The starting design is an 82-residue helical minibinder set against the UPF0102 protein DES72_07320 from Pseudomonadota, on a patch where helices, strands and loops of the target meet.

Target sequence: MSTENRAHWSEDTACDYLQRQGMKLVCRNYNIRAGEIDLIMRDGSMLVFIEVRQRTRTTFGRPEETLDKNKQQKLRRVAEHYLQHHPASRNNPCRFDVFSITGRRGATKNNWIRNAF

Starting design: PSKEKLEEILKKAKTMSEEEADAYLKPFAKKGVSPNQILHEIVNEFLPEYKEDFGDLIMLAFVRGDYGPAIKTIIKAVEAAQ

Backbone model:
Amino acid sequence: MSTENRAHWSEDTACDYLQRQGMKLVCRNYNIRAGEIDLIMRDGSMLVFIEVRQRTRTTFGRPEETLDKNKQQKLRRVAEHYLQHHPASRNNPCRFDVFSITGRRGATKNNWIRNAF
Amino acid sequence: PSKEKLEEILKKAKTMSEEEADAYLKPFAKKGVSPNQILHEIVNEFLPEYKEDFGDLIMLAFVRGDYGPAIKTIIKAVEAAQ
Repeated sequence: MSTENRAHWSEDTACDYLQRQGMKLVCRNYNIRAGEIDLIMRDGSMLVFIEVRQRTRTTFGRPEETLDKNKQQKLRRVAEHYLQHHPASRNNPCRFDVFSITGRRGATKNNWIRNAF
Repeated sequence: PSKEKLEEILKKAKTMSEEEADAYLKPFAKKGVSPNQILHEIVNEFLPEYKEDFGDLIMLAFVRGDYGPAIKTIIKAVEAAQ
């Protein structure tokens, strides 16, 4: 049994949803010492760096849609590392998305925030 | 964005400082157009012979979250090519 399945059900949910929207998976859990990006996917020619967030219930009306500045900087450093090590991707447009999941496995509400920062 | 919109962006950003140009570009993201994408589309449309020459410049803008220097450099290149 893979421990990834227990730890990443929200990432599975996000990945499955985004693939049904036509995106193609490039990499899961791209990890360096400075941090991690949960999903890297392609939307056509665009390379999309995706943070998956999960909570059991909505706080005050809707999920948190923005990441704090420290988390954004961490994701930028990891994305830079990816781009430096995959030069074929350097000439493609890029963006950061947040995929927010509220609820529990099997009963979730998804909010895909494109161009989150 | 259409070619006409890209021309409008270039014209407006030309008159701005780097800080102003960055602030001008970032709201497009809420309309579904990454500033990174805008820069790539400008290069593809107006500097087609140099499509790959601006990749590192645009990547640096993306990872730093500061598009001002990149668009000012691209504007100068577009003007030099005309």

On the binder's fourth helix, Phe62 nestles among target residues Phe49, Leu83, Cys94, Arg95 and Phe96, while Glu52, Asp56, Met59 and Val63 line up against target Asn91, Arg90, Leu83 and Glu80. The third helix brings Asn36, Gln37 and His40 to target Met46 and the stretch from Asn91 to Cys94. Binder Ser34 hydrogen-bonds to the backbone of target Cys94, and binder Ala29 rests on target Asn115.

All structures here are computed, and each substitution's effect is inferred from the predicted interface rather than measured.

## Design 1: A29S and S34D

What happens when the binder takes A29S in its second helix and S34D in the following loop?

The pair is predicted to weaken binding. Binder Ser29 only grazes target Asn115, and binder Asp34 loses serine's hydrogen bond to the target Cys94 backbone. A charged aspartate side chain cannot donate such a bond, which may matter, but either substitution could be responsible.

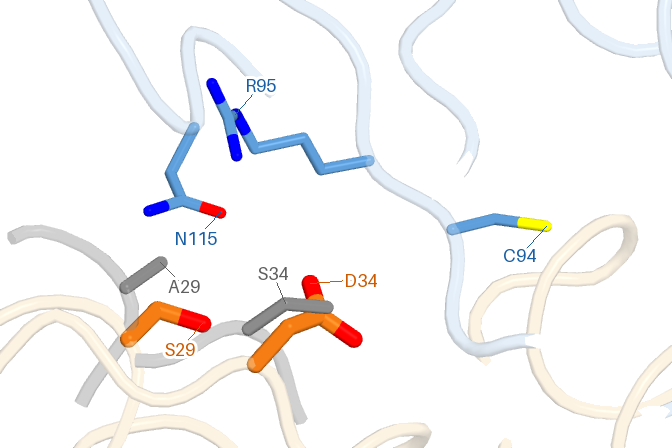
S34D and A29S near target Cys94, Arg95 and Asn115, with old side chains gray, new ones orange and target residues blue. Dashes in these pictures mark polar contacts in a single prediction; the description keeps to bonds found in a majority of the models.

## Design 2: E52L

Does E52L, trading an acid for a hydrophobic side chain on the fourth helix, make a difference?

Predicted binding is essentially unchanged. Leucine lies against target Asn91 as glutamate does, suggesting that this contact needs no negative charge. The starting design remains the running best.

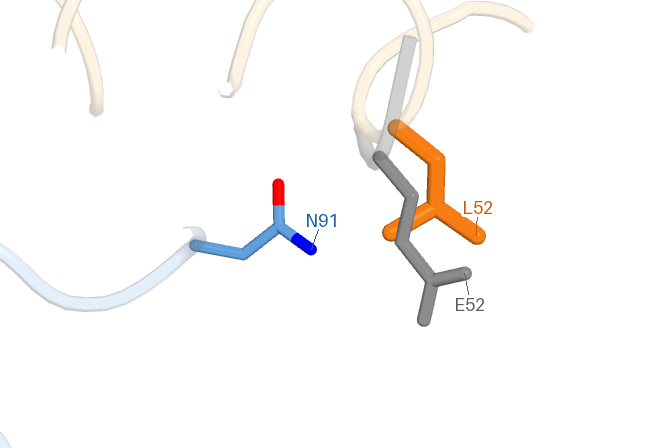
E52L beside target Asn91.

## Design 3: V33I

How does V33I, which adds one carbon to a binder loop residue, fare?

The predicted effect is neutral. Both valine and isoleucine merely brush target Asn115, so the extra carbon probably has little to act on.

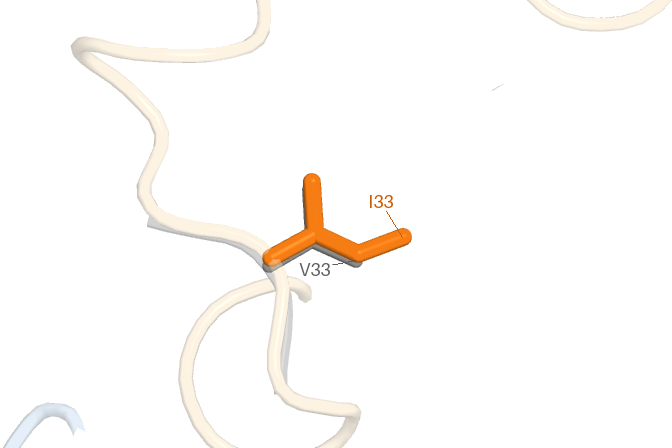
V33I, with no target residue near enough to draw.

## Design 4: E52H and V63D

What follows from combining E52H and V63D on the fourth helix?

The predicted effect is strongly negative. The binder no longer has a reliable placement, so its former contacts with target Asn91 and Glu80 cannot be traced. Aspartate at binder position 63 might be repelled by target Glu80, though the histidine's share is unknown.

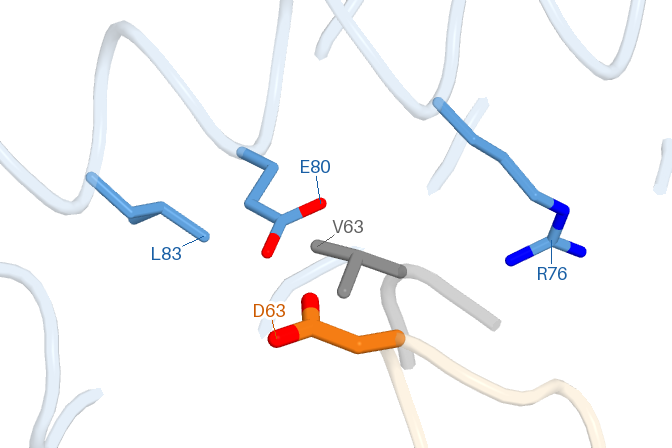
V63D with target Arg76, Glu80 and Leu83.

## Design 5: F62R and V63T

What if two adjacent binder residues become more polar through F62R and V63T?

Binding is predicted to weaken greatly, and the modelled complex becomes uncertain. A charged arginine replaces the ring that sits among target Phe49, Leu83 and Phe96, a likely mismatch. Threonine also replaces the valine against target Glu80, and this design alone cannot separate the two effects.

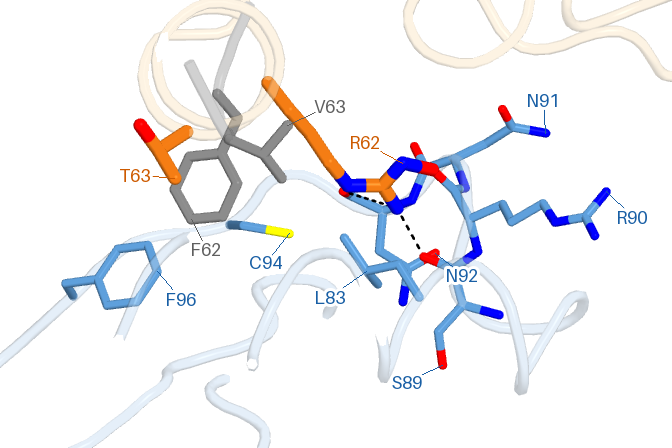
F62R and V63T with target residues including Leu83, Arg90, Cys94 and Phe96.

## Design 6: M59R

M59R exchanges one long, flexible side chain for another on the fourth helix; what is the result?

This substitution is predicted to weaken binding. Binder Met59 lies against both Leu83 and Arg90 of the target, whereas arginine keeps only the Leu83 contact. A positive charge is plausibly unwelcome between a hydrophobic residue and another arginine.

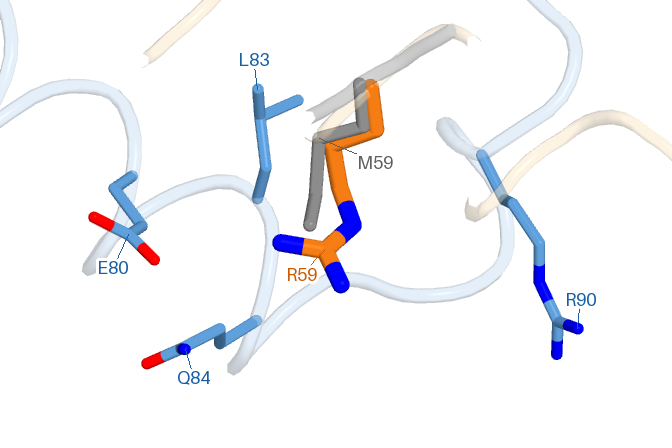
M59R with target Glu80, Leu83, Gln84 and Arg90.

## Design 7: S34E and F62V

How does the binder respond to S34E together with F62V?

The predicted effect is large and negative, leaving no dependable binding arrangement. Glutamate lacks the hydroxyl that serine offers the target Cys94 backbone, and valine is probably too short to fill the ring's place by target Phe49 and Phe96. Either loss could contribute.

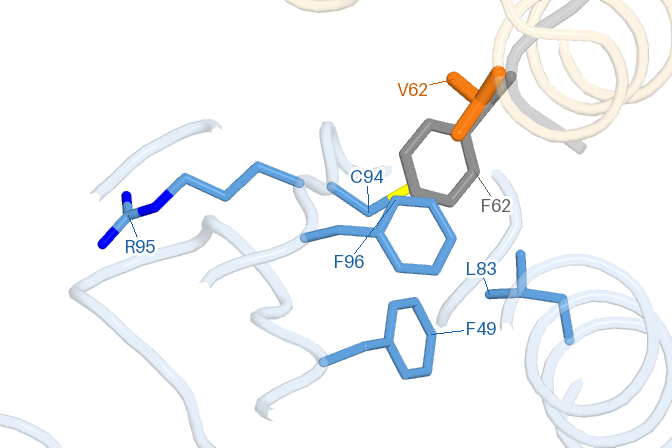
F62V with target Phe49, Leu83, Cys94, Arg95 and Phe96.

## Design 8: F62R

What does F62R do on its own?

It is predicted to weaken binding severely. Without the phenylalanine against target Phe49, Leu83, Cys94, Arg95 and Phe96, the binder cannot be placed with confidence. F62R is thus enough to produce a loss like that of design 5, probably because this largely nonpolar pocket cannot compensate a buried charge for its lost water.

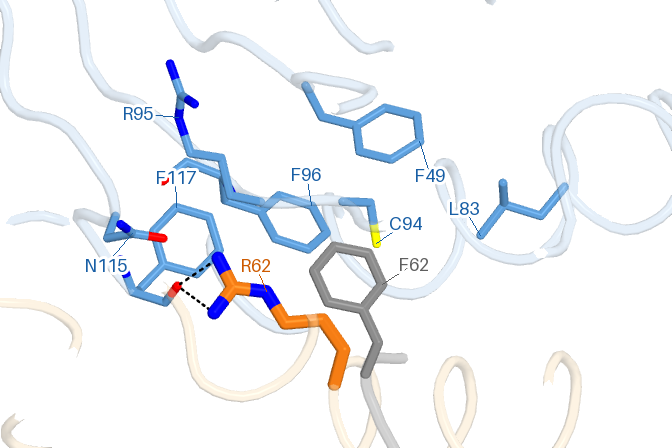
F62R with target residues including Phe49, Leu83, Cys94 and Phe96.

## Design 9: N36S and G55N

What comes of N36S on the third helix and G55N on the fourth?

Together they are predicted to strengthen binding, and both enter the running best. Binder Ser36 gives up asparagine's contact with target Pro93 but still touches Cys94 and hydrogen-bonds to its backbone. Where glycine hardly reaches the target, binder Asn55 meets Arg90 and Asn91 and hydrogen-bonds to the latter. These added contacts are a plausible source of the gain, although neither substitution is tested alone.

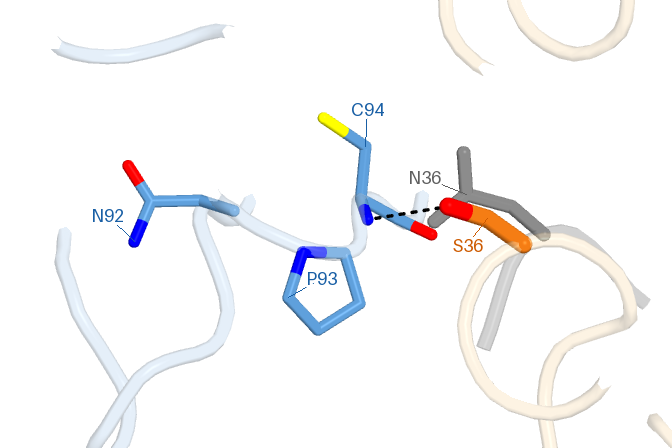
N36S with target Asn92, Pro93 and Cys94.

## Design 10: Q37V

How does Q37V, on the third helix, compare with the new running best?

Its predicted effect is sharply negative. Valine keeps glutamine's contact with target Met46 and adds Pro93, but binder Ser36 stops packing against target Cys94. The short, branched side chain may shift how the helix sits, so a local gain can come with a loss next door.

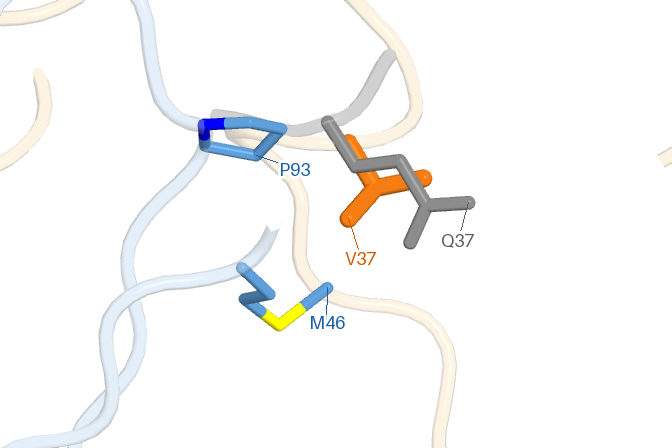
Q37V beside target Met46 and Pro93.

## Design 11: Q37E

And what of Q37E at the same position?

Predicted binding holds steady, and the running best keeps Gln37. Glutamate has nearly the shape of glutamine and preserves the contact with target Met46. Read alongside valine, this suggests that shape matters more here than charge.

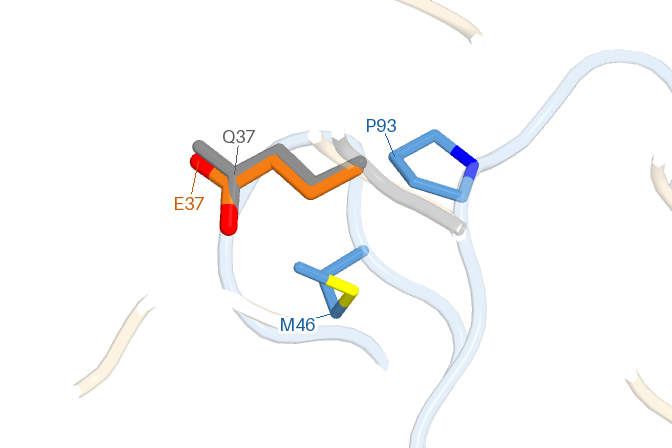
Q37E beside target Met46 and Pro93.

## Design 12: V63N

What happens when V63N puts an amide on the fourth helix?

Binding is predicted to weaken drastically. Binder Val63 rests on target Glu80, but with asparagine no trustworthy complex emerges. Valine's compact, branched shape may suit the nonpolar stem of that glutamate in a way asparagine does not.

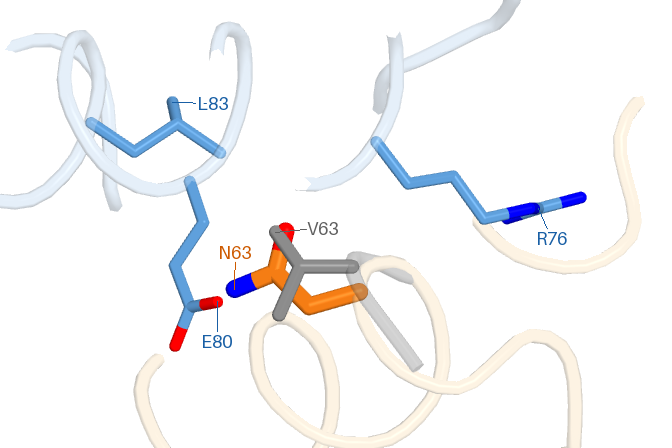
V63N with target Arg76, Glu80 and Leu83.

## Design 13: S34M

S34M gives the binder's loop a longer, nonpolar side chain; how does it fare?

The predicted effect is strongly negative. Methionine reaches target Met46, Arg95 and Asn115, but serine's hydrogen bond to the target Cys94 backbone disappears, as does the packing of binder Ser36 on that residue. A small hydroxyl that permits close approach seems worth more than broader contact.

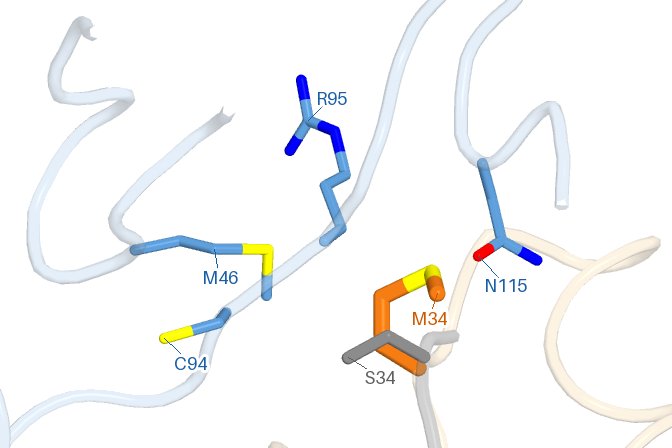
S34M with target Met46, Cys94, Arg95 and Asn115.

## Design 14: R64G

What is the effect of removing a whole side chain from the fourth helix with R64G?

Little change in binding is predicted, and the substitution is not kept. Binder position 64 only skims target Arg76 with either residue, so its arginine apparently contributes little to the interface.

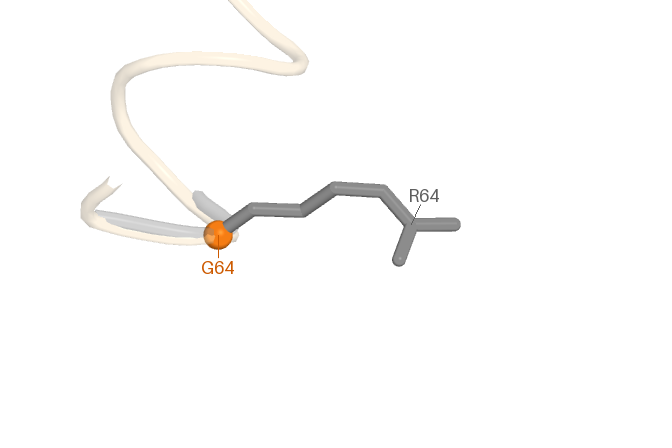
R64G, with no target residue close enough to appear.

## Design 15: S36F

How does an aromatic ring on the third helix, introduced by S36F, affect the design?

It is predicted to weaken binding greatly. Binder Ser36 sits against target Cys94 and bonds to its backbone, whereas phenylalanine leaves the binder's position unresolved. The ring cannot form that side-chain hydrogen bond and is probably too bulky for a site that accepts serine or asparagine.

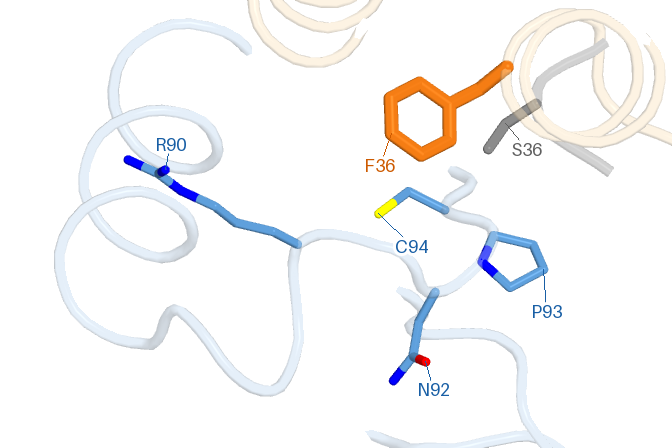
S36F with target Arg90, Asn92, Pro93 and Cys94.

## Design 16: V63T

What does V63T do when it is the only substitution?

The predicted effect is negligible, so Val63 stays in the running best. Threonine shares valine's branched shape and maintains the contact with target Glu80. Given the loss with asparagine, this position appears to tolerate some polarity provided the shape is preserved.

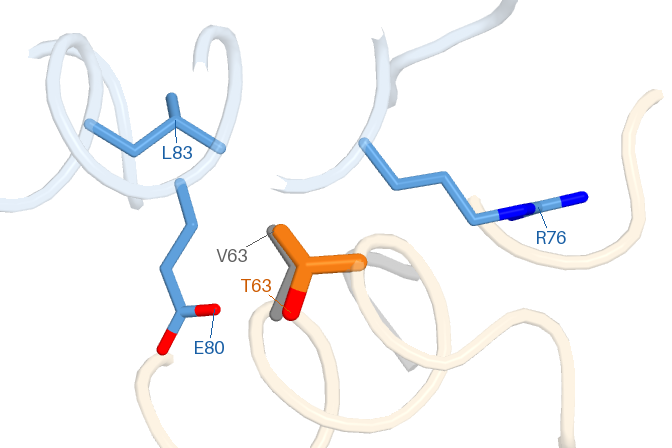
V63T with target Arg76, Glu80 and Leu83.

## Design 17: E52Q

Does turning an acid into its amide with E52Q change anything?

The predicted effect is positive, and Gln52 joins the running best. By this stage binder Glu52 only grazes target Asn91, and glutamine does the same, so the contacts do not explain the gain.

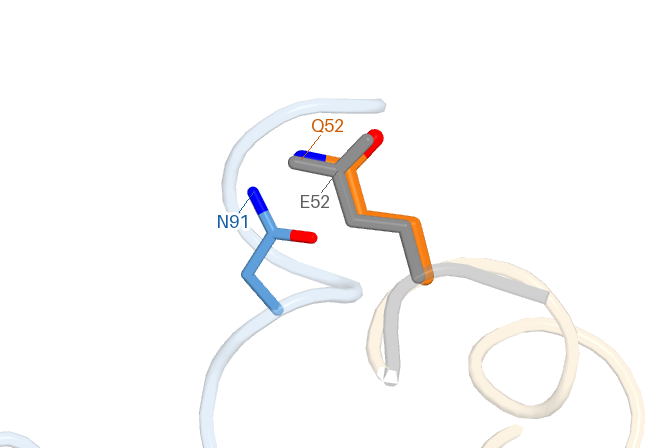
E52Q beside target Asn91.

## Design 18: A29Y and G65D

What results from A29Y in the second helix plus G65D in the loop after the fourth?

The pair is predicted to weaken binding and is not carried forward. Binder Tyr29 keeps alanine's packing and backbone hydrogen bond with target Asn115 and also reaches Phe117. Binder Asp65 forms a salt bridge with target Arg76, which glycine scarcely touches. These added contacts leave the loss unexplained, and neither substitution can be singled out.

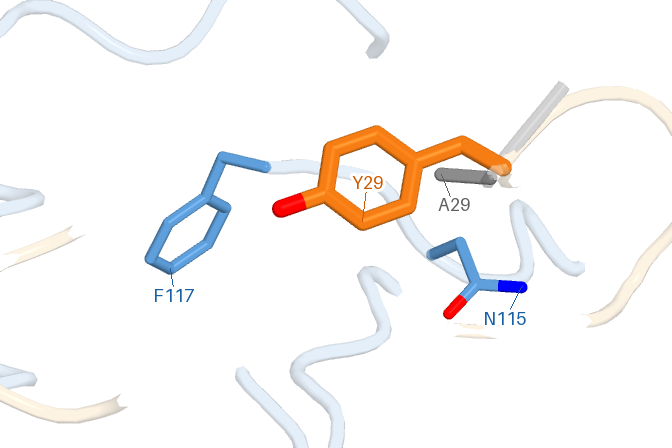
A29Y with target Asn115 and Phe117.

## Design 19: N55R

How does the binder fare when N55R places an arginine near target Arg90?

This substitution is predicted to strengthen binding, and it is kept. Like asparagine, binder Arg55 lies against target Arg90 and hydrogen-bonds to Asn91, and binder Gln52 now gains its own hydrogen bond to that asparagine. The benefit may come from this shared hold on target Asn91, which could outweigh any repulsion between the arginines.

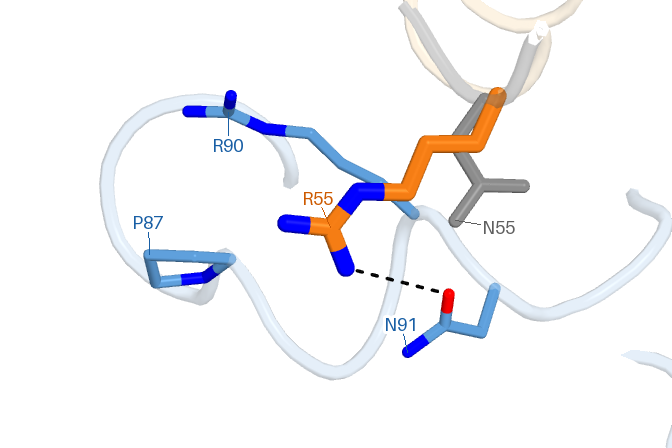
N55R with target Pro87, Arg90 and Asn91.

## What this target wants from a binder

The best design overall carries N36S, E52Q and G55R, the last reached by way of asparagine, and is predicted to bind far more strongly than the start, with a confidently modelled interface.

Final design: PSKEKLEEILKKAKTMSEEEADAYLKPFAKKGVSPSQILHEIVNEFLPEYKQDFRDLIMLAFVRGDYGPAIKTIIKAVEAAQ

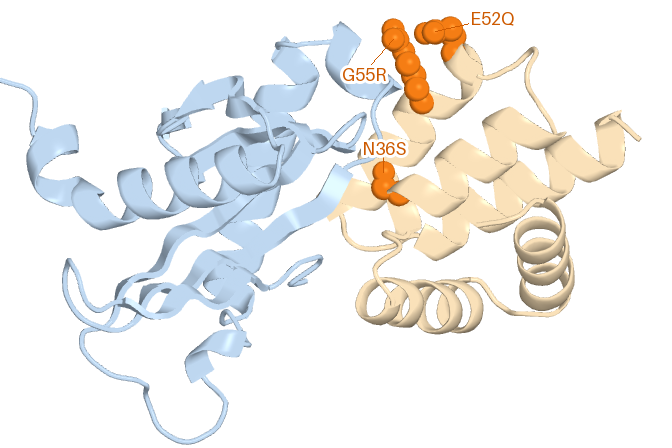
The final complex, with the target pale blue, the binder pale orange and side chains that differ from the start as orange spheres.

The predictions favor a nonpolar anchor on the binder's fourth helix: Phe62 in the pocket lined by target Phe49, Leu83 and Phe96, Met59 across target Leu83 and Arg90, and a small branched residue, valine or threonine, at position 63 against target Glu80.

Along the target Cys94 backbone, they favor small hydrogen-bonding side chains, with serine at binder positions 34 and 36, and a longer glutamine or glutamate at 37 against target Met46. Around target Arg90 and Asn91, the long polar side chains of binder Gln52 and Arg55 do best. Binder His40, against target Asn91 to Pro93, and binder Asp56, salt-bridged to target Arg90, also belong to the interface, but neither is varied.

The predictions argue against arginine at binder position 59 or 62, bulky side chains at 34 or 36, valine at 37 and asparagine at 63, while the peripheral substitutions at 33 and 64 make little difference. Overall, they favor keeping the pocket filled and the fit at target Cys94 close while adding hydrogen bonds to target Asn91.